# Mutations in a minibinder against a thioredoxin-like fold protein

The target is a thioredoxin-like fold domain-containing protein from Pseudomonadota.

Target sequence: MAQWTRRRCLALAAALPLVASAQETALPRPASLRAEAQAAAGRGEALIVLVSLPGCPYCERIRRAHLAPLAAGGGVVQIDVGSDRPLVDFDGAARTHDAWARAREARFTPTVLFLGPRGDELAERLVGAGVPDFYGAYLDQRIVTARSVLSRQR

Starting binder sequence: DEFDRKERQFQERMNDWMFRHPSRRNERKVLRVANRFMDYMEDARRRDEPPDGVEEFYDEVENDDQ

Co-folded model of the target and the binder:
């Protein structure tokens, strides 16, 4: 009768699937929006801001497919709706992520904003996940528009 | 937590609706209603009242499709 003894050994051989992340795709959270936007503008780019809510599958789709690939070059950050996490806004004020999103009327998620070094929107924000087949093209159009605006301001 | 759940449900449902009804006009409608929805939720949270009035926001988007 070694069957239930073998099951005791299985308790000791609990293989933990710990290395596989069940977490959402990560984007940096900004300490200073002004500093991030100024750095991006120095490269001729808008600061790209994703406004996101935890557990939002549309937000994760946009993050994974479109924003995380861009983030390696810098200038892609995330604001969390409902979060008390602090940031320094363009006017130097300390705000929570939630208060910032409220003030920008950007609490629908996902929303993607394209900000210049003074905090102005350089291209029309993307609201919602849209039609998946076209989202990349819409994002590319906004990025190009923002670059054009920045080149004229120099 | 009930507020957080209802906010997530609203966001998911509105994204799904916009996928099924894609247009710039519908994006603007959802944005307007979403701003009012979040204000309603914040006000209900502040007054410690259950957020029982959410269906009218859904109706405004989904059933007032003019």
């Amino acid at each position: 009768m070694a069957q239930w003894t073998r099951r005791r050994c299985l308790a000791l051989a609990a293989a933990l699937p710990l290395v596989a992340s069940a977490q959402e795709t990560a984007l940096p959270r900004p300490a200073s929006l002004r500093a991030e936007a100024q750095a991006a503008a120095g490269r001729g780019e808008a600061l790209i801001v994703l406004v996101s809510l935890p557990g939002c599958p549309y937000c994760e789709r946009i993050r994974r497919a479109h924003l995380a690939p861009l983030a390696a070059g810098g200038g892609v950050v995330q604001i969390d709706v409902g979060s008390d996490r602090p940031l320094v806004d363009f006017d130097g004020a300390a705000r929570t992520h939630d208060a910032w999103a409220r003030a920008r009327e950007a609490r629908f998620t996902p929303t993607v904003l394209f900000l210049g070094p003074r905090g102005d929107e350089l291209a029309e924000r993307l609201v919602g996940a849209g039609v998946p087949d076209f989202y990349g093209a819409y994002l590319d159009q906004r990025i190009v528009t923002a670059r054009s605006v920045l080149s004229r301001q120099r | 937590d009930e507020f957080d759940r209802k906010e997530r449900q609203f966001q998911e449902r509105m994204n799904d609706w916009m996928f099924r009804h894609p247009s710039r006009r519908n994006e603007r409608k959802v944005l307007r209603v979403a701003n009012r929805f979040m204000d309603y939720m914040e006000d209900a949270r502040r007054r410690d009242e259950p957020p029982d009035g959410v269906e009218e926001f859904y109706d405004e988007v989904e059933n007032d499709d003019q």

Every structure and every effect on binding described here comes from computation, and none has been measured.

Variant 1. With Gln11 to Gly, Glu12 to Trp and Asn15 to Thr applied to the starting binder, our first reference, predicted binding is greatly reduced. All three sit on helix 1. In the reference, Gln11 hydrogen-bonds to the target backbone at Arg107 and Thr109, and Asn15 does so at Thr109 and Ala129. Both also lie against target Phe108, while Glu12 only grazes target Tyr58. The variant cannot be placed reliably on the target, so there are no new contacts to inspect. Losing those hydrogen bonds is a plausible cause, and glycine may also loosen the helix.

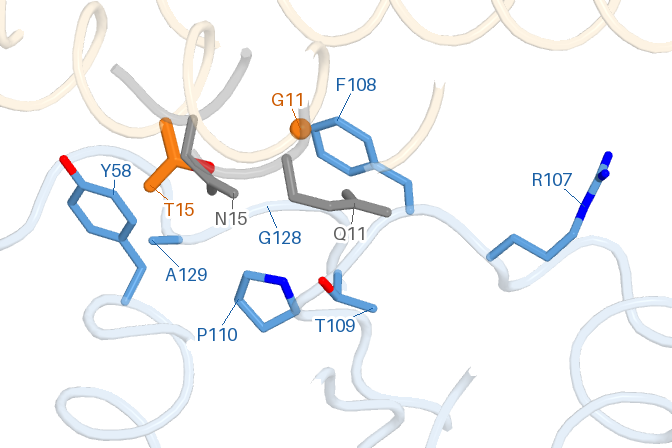
Binder Asn15 to Thr and Gln11 to Gly near target Arg107, Phe108, Thr109 and Ala129, with old side chains gray, new ones orange and target residues blue. Here and below, any dashes link polar atoms that lie close in one sampled model; only those that persist from model to model count as bonds in the text.

Variant 2. The mutations are Asn15 to Tyr and Asp39 to Gln, and the prediction is much weaker binding than the reference. Again the model settles on no dependable arrangement. Tyrosine is probably too large for the place Asn15 occupies against target Tyr58 and Phe108. On helix 2, a neutral glutamine cannot reproduce the salt bridges from Asp39 to target Arg102 and Arg107. Either change could account for the loss.

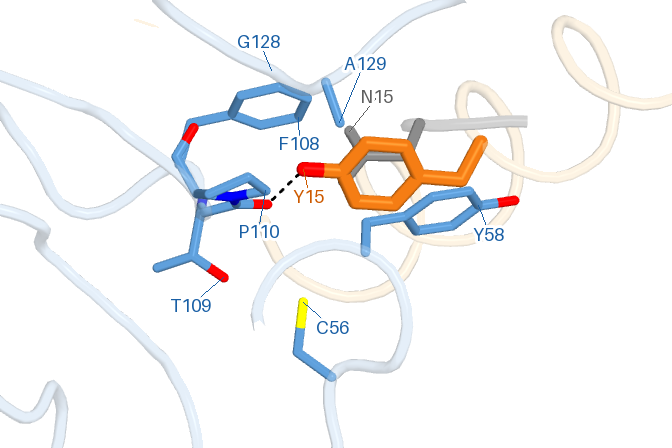
Binder Asn15 to Tyr, with target Tyr58, Phe108, Thr109 and Ala129.

Variant 3. If Arg8 to Thr, Met14 to Arg and Asn15 to Asp are introduced, binding is expected to weaken sharply. In the reference, Arg8 rests on target Leu53 and Met14 on target Phe108. The variant's position is too uncertain to read contacts from, but it would put a charge beside that aromatic ring. Aspartate also keeps the shape of Asn15 while losing its ability to donate a side-chain hydrogen bond. Asn15 changes in each variant so far, though never alone, so its importance remains an inference.

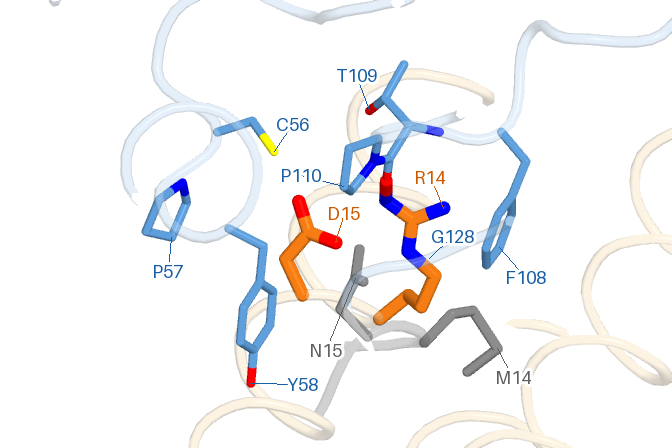
Binder Asn15 to Asp and Met14 to Arg, with target Tyr58, Phe108 and Thr109.

Variant 4. The Asp39 to Trp variant is predicted to lose a great deal of affinity. No trustworthy complex emerges, and this time a single mutation is responsible. A small carboxylate paired with target Arg102 and Arg107 gives way to a large neutral ring. The lost charge pairing is the natural explanation, although the added bulk may contribute.

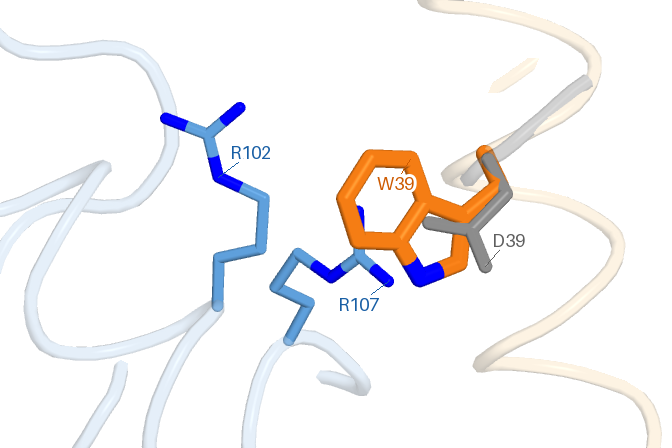
Binder Asp39 to Trp, with target Arg102 and Arg107.

Variant 5. Computed against the reference, Met38 to Phe is strongly positive for binding. The methionine on helix 2 lies against target Arg107, and the phenylalanine keeps that contact while also reaching target Phe108. A flat, rigid ring can pack well against both an arginine and another aromatic, which probably explains the gain in this setting. Elsewhere, binder Arg28 picks up a salt bridge with target Glu124. This variant becomes the reference.

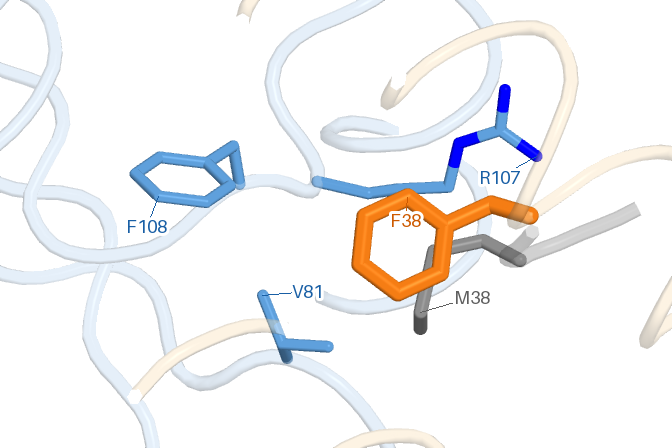
Binder Met38 to Phe, with target Val81, Arg107 and Phe108.

Variant 6. The pair Asn35 to Leu and Glu42 to His underperforms the reference in predicted binding. Leu35 still touches target Glu105, but the hydrogen bond from the binder's backbone at this position to target Arg107 disappears. His42 merely rests against target Arg102, where the glutamate forms a salt bridge. Binder Asp39 also loses its bridge to Arg107, while binder Glu7 gains one. The polar network along helix 2 seems to suffer overall, though the two mutations cannot be separated.

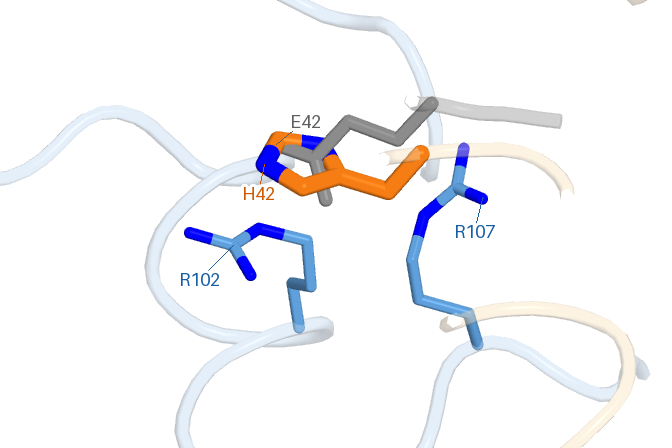
Binder Glu42 to His, with target Arg102 and Arg107.

Variant 7. With Glu27 to Arg and Asn63 to Asp applied, modelled binding is reduced. Glu27, on helix 2, only brushes target Val127, and the arginine replacing it brings a positive charge close to target Arg142. Position 63, on helix 3, makes no persistent contact with the target in either form. Repulsion at position 27 is thus the visible suspect, but an indirect effect through helix 3 cannot be excluded.

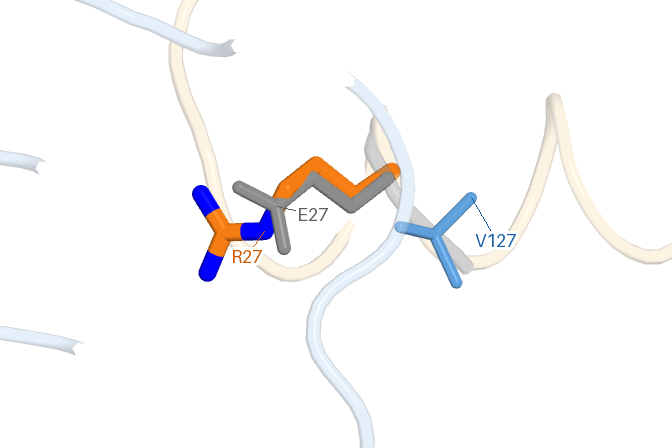
Binder Glu27 to Arg, with target Val127.

Variant 8. For Glu12 to Arg, Asp39 to Phe and Glu42 to Thr, the computed result is much weaker binding than the reference. Position 12 stays at the fringe of target Pro57 and Tyr58. The larger change is on helix 2, where Asp39 and Glu42 give up their salt bridges to target Arg107 and Arg102, respectively, and neither replacement keeps hold of the target. A new bridge from binder Glu7 to Arg107 and a hydrogen bond from binder Asp16 to Tyr58 apparently fail to compensate.

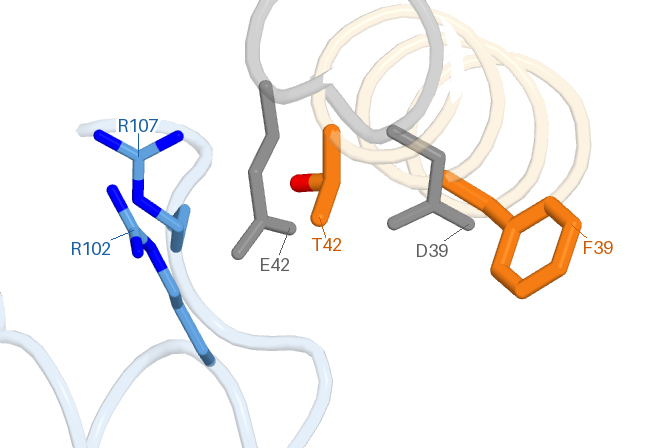
Binder Glu42 to Thr and Asp39 to Phe, with target Arg102 and Arg107.

Variant 9. If Glu27 to Leu is introduced alone, binding is predicted to weaken. Locally the exchange looks reasonable, since leucine settles against target Val127, which the glutamate hardly reaches, and binder Asp16 gains contact with target Tyr58. However, binder Phe10 and Ala34 come away from target Phe108, and binder Arg28 loses its salt bridge with target Glu124. The new hydrophobic contact seems to come at the expense of the wider fit.

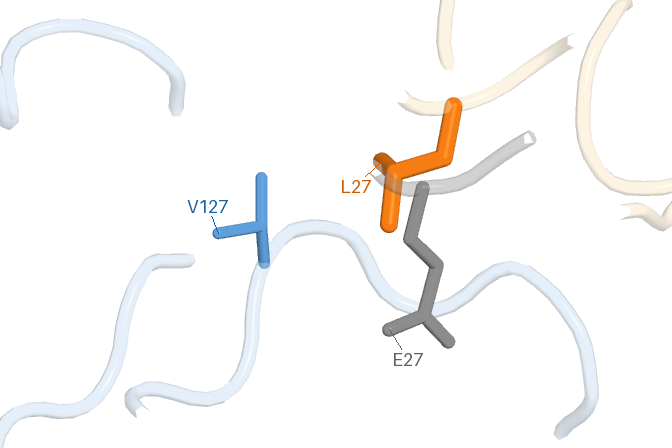
Binder Glu27 to Leu, with target Val127.

Variant 10. The variant carrying Met18 to Leu and Phe19 to Tyr is expected to gain affinity. Met18 sits against target Phe108, whereas the shorter leucine only skims Phe108, Val127 and Gly128. Tyr19 covers target Val131 and Pro132 just as the phenylalanine does, and binder Arg24 gains a hydrogen bond to target Gln141. The contacts of the two helix 1 residues do not readily explain the improvement. Both mutations are carried forward with Phe38 as the new reference.

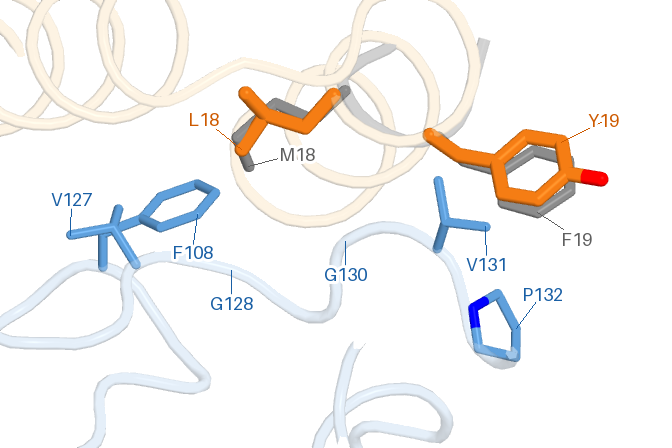
Binder Phe19 to Tyr and Met18 to Leu, with target Phe108, Val127, Val131 and Pro132.

Variant 11. Computed against the reference, Asn35 to Arg with Asp39 to Tyr is strongly negative for binding. Arg35 forms a salt bridge with target Glu105, but it also approaches the like charge of target Arg125, and the backbone at position 35 no longer hydrogen-bonds to target Arg107. Tyr39 gives up the aspartate's bridge to Arg107 and finds no lasting partner. Both mutations thus withdraw from the same arginine, which probably outweighs the new ion pair.

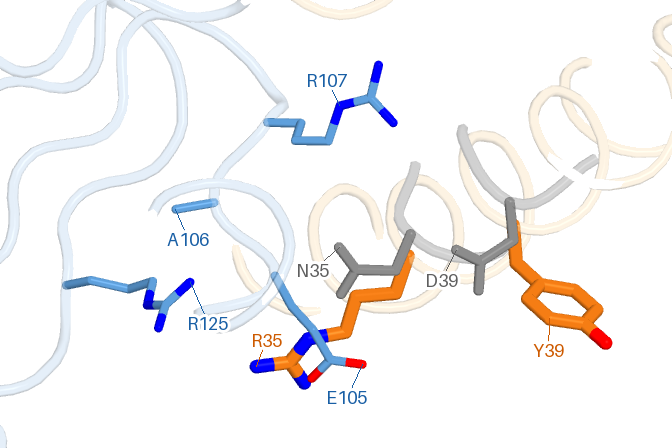
Binder Asn35 to Arg and Asp39 to Tyr, with target Glu105, Arg107 and Arg125.

Variant 12. The set Tyr19 to Phe, Phe38 to Met and Glu42 to Arg outperforms the reference in predicted binding. The first two restore the starting residues: Phe19 keeps target Val131 but leaves Pro132, and Met38 keeps target Arg107 while exchanging Phe108 for Val81. Position 42 changes partners altogether. The glutamate pairs with target Arg102 and Arg107, whereas the arginine bridges to target Asp84 and Asp98 and hydrogen-bonds to the backbone of Gly82, at the price of lying near Arg107. Reaching this acidic patch plausibly drives the gain, but the mutation is not isolated, and helix 1 contacts shift too, with binder Leu18 now engaging Phe108 and binder Phe10 leaving it. All three mutations pass into the new reference.

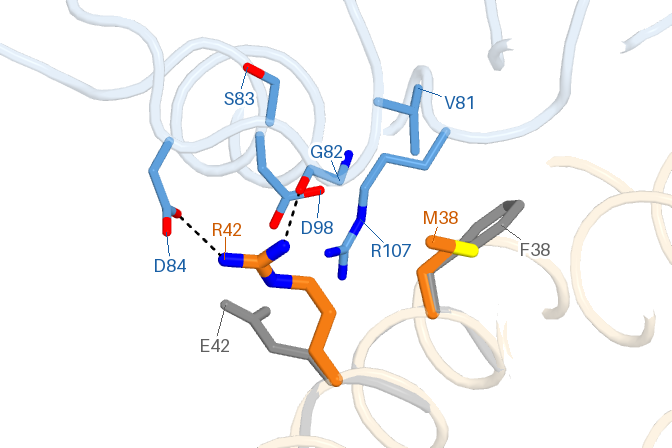
Binder Glu42 to Arg and Phe38 to Met, with the old binder laid onto the new pose, beside target Val81, Gly82, Asp84, Asp98 and Arg107.

Variant 13. With Glu27 to Arg, Leu31 to Arg and Met38 to Tyr applied, predicted binding is roughly maintained. Arg27 stays against target Val127, and Tyr38 keeps the methionine's contacts with target Val81 and Arg107. Arg31 preserves the leucine's packing and adds a salt bridge to target Glu105, but sits close to target Arg125. Meanwhile, binder Gln11 loses its hydrogen bonds to the target backbone. Gains and losses may simply cancel, and the reference is kept. Here Arg27 shows no close approach to target Arg142, so its effect may depend on its neighbours.

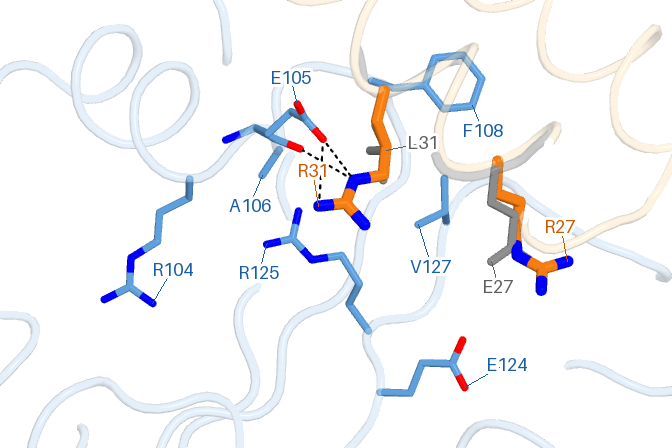
Binder Leu31 to Arg and Glu27 to Arg, with target Glu105, Arg125 and Val127.

Variant 14. The mutations are Glu12 to Pro and Glu27 to Leu, and the prediction is far weaker binding than the reference. The contacts do not account for it. Pro12 retains target Tyr58 and adds Pro57, Leu27 retains target Val127, and binder Leu31 gains target Phe108. Proline lacks the backbone NH that a helix needs, so it may destabilize helix 1 right beside Gln11 and a turn from Asn15. Leu27 is unfavorable on its own in variant 9 and may share the blame.

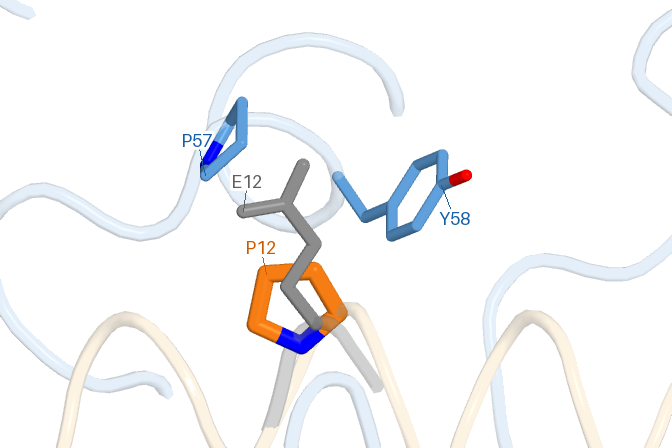
Binder Glu12 to Pro, with target Pro57 and Tyr58.

Variant 15. If Met14 to Phe, Phe19 to Leu and Arg32 to Gln are introduced, computed binding stays about the same. Phe14 takes over the methionine's contact with target Phe108, and Leu19 keeps target Val131 while adding Gly130. Position 32 remains at the very edge of target Glu105, and binder Asp16 loses its hydrogen bond to target Tyr58. Positions 14 and 19 appear to accept other hydrophobic residues, at least in this combination. The reference does not change.

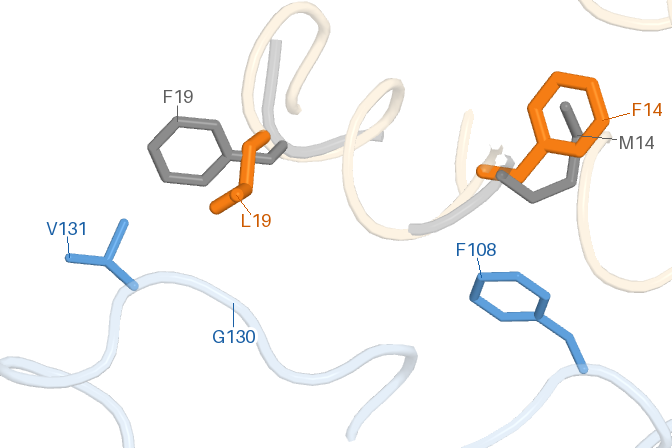
Binder Phe19 to Leu and Met14 to Phe, with target Phe108, Gly130 and Val131.

Variant 16. The Asn35 to Phe variant is predicted to lose affinity. In the reference, the asparagine side chain hydrogen-bonds to target Arg107 and to the backbone of target Arg102. Phenylalanine still lies against Arg102 and keeps its own backbone bond to Arg107, but a ring cannot replace the amide's bonds. Binder Arg42 also loses target Gly82 and comes near the positive charge of Arg102. A small polar residue at position 35 seems to help keep this stretch of helix 2 seated.

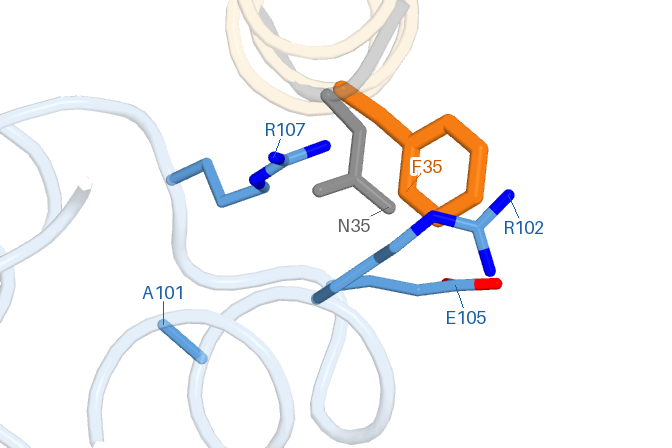
Binder Asn35 to Phe, with target Arg102, Glu105 and Arg107.

Variant 17. Computed against the reference, Arg24 to Asp is essentially flat for binding. Arg24, near the start of helix 2, forms a salt bridge with target Glu124, and the aspartate puts a like charge there instead. The contacts alone would suggest a penalty, so this pair probably contributes little, perhaps because water screens it. The mutation is not carried forward.

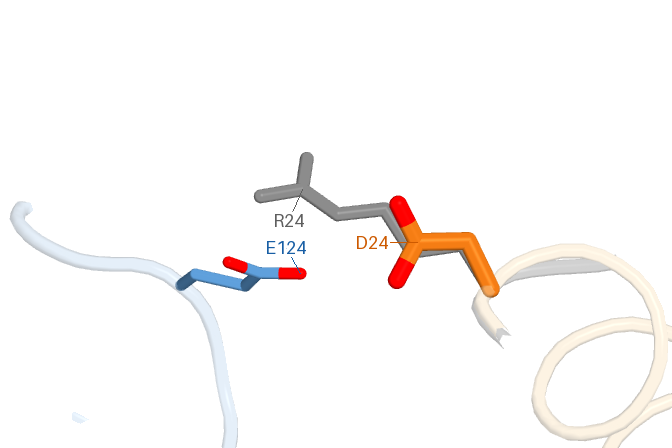
Binder Arg24 to Asp, with target Glu124.

The best design overall is variant 12, which has a confidently modelled interface and is predicted to bind far better than the starting binder. Because positions 19 and 38 return to their original residues, it differs from the start only by Met18 to Leu and Glu42 to Arg.

Final binder sequence: DEFDRKERQFQERMNDWLFRHPSRRNERKVLRVANRFMDYMRDARRRDEPPDGVEEFYDEVENDDQ

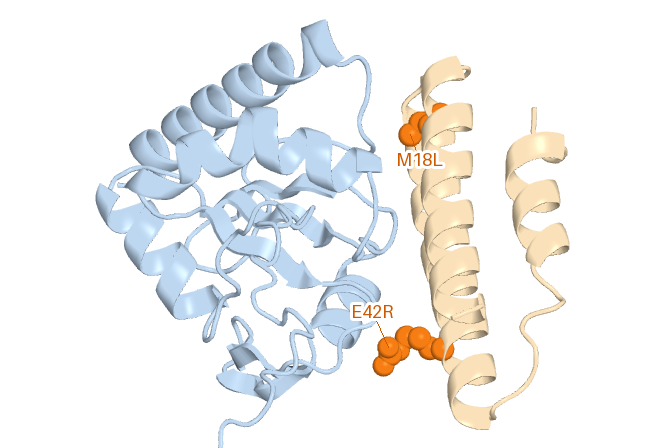
The whole final complex, with the target pale blue, the binder pale orange and the side chains that differ from the start shown as orange spheres.

The predictions favor a binder that surrounds target Phe108 with hydrophobic side chains, here Met14, Leu18, Val30 and Ala34, and extends that surface to target Val127 and Val131 through Leu31 and Phe19. There is some latitude at binder positions 14 and 19. Position 38 suits a sizeable residue lying against target Arg107: phenylalanine is much better than methionine in the starting background, yet methionine serves in the best design. Beside this surface, the amides of binder Gln11, Asn15 and Asn35 bond to the target's backbone, with the most direct evidence supporting Asn35.

For charge, the predictions favor aspartate at binder position 39, facing target Arg102 and Arg107, and a charged residue with a partner at position 42. In the best design that is an arginine reaching target Asp84 and Asp98, while the charge at binder position 24 matters little. They disfavor neutral replacements for Asp39, bulky or hydrophobic residues at 35 and leucine at 27. On the evidence of combined mutations, replacing Asn15 or putting proline within helix 1 is also best avoided.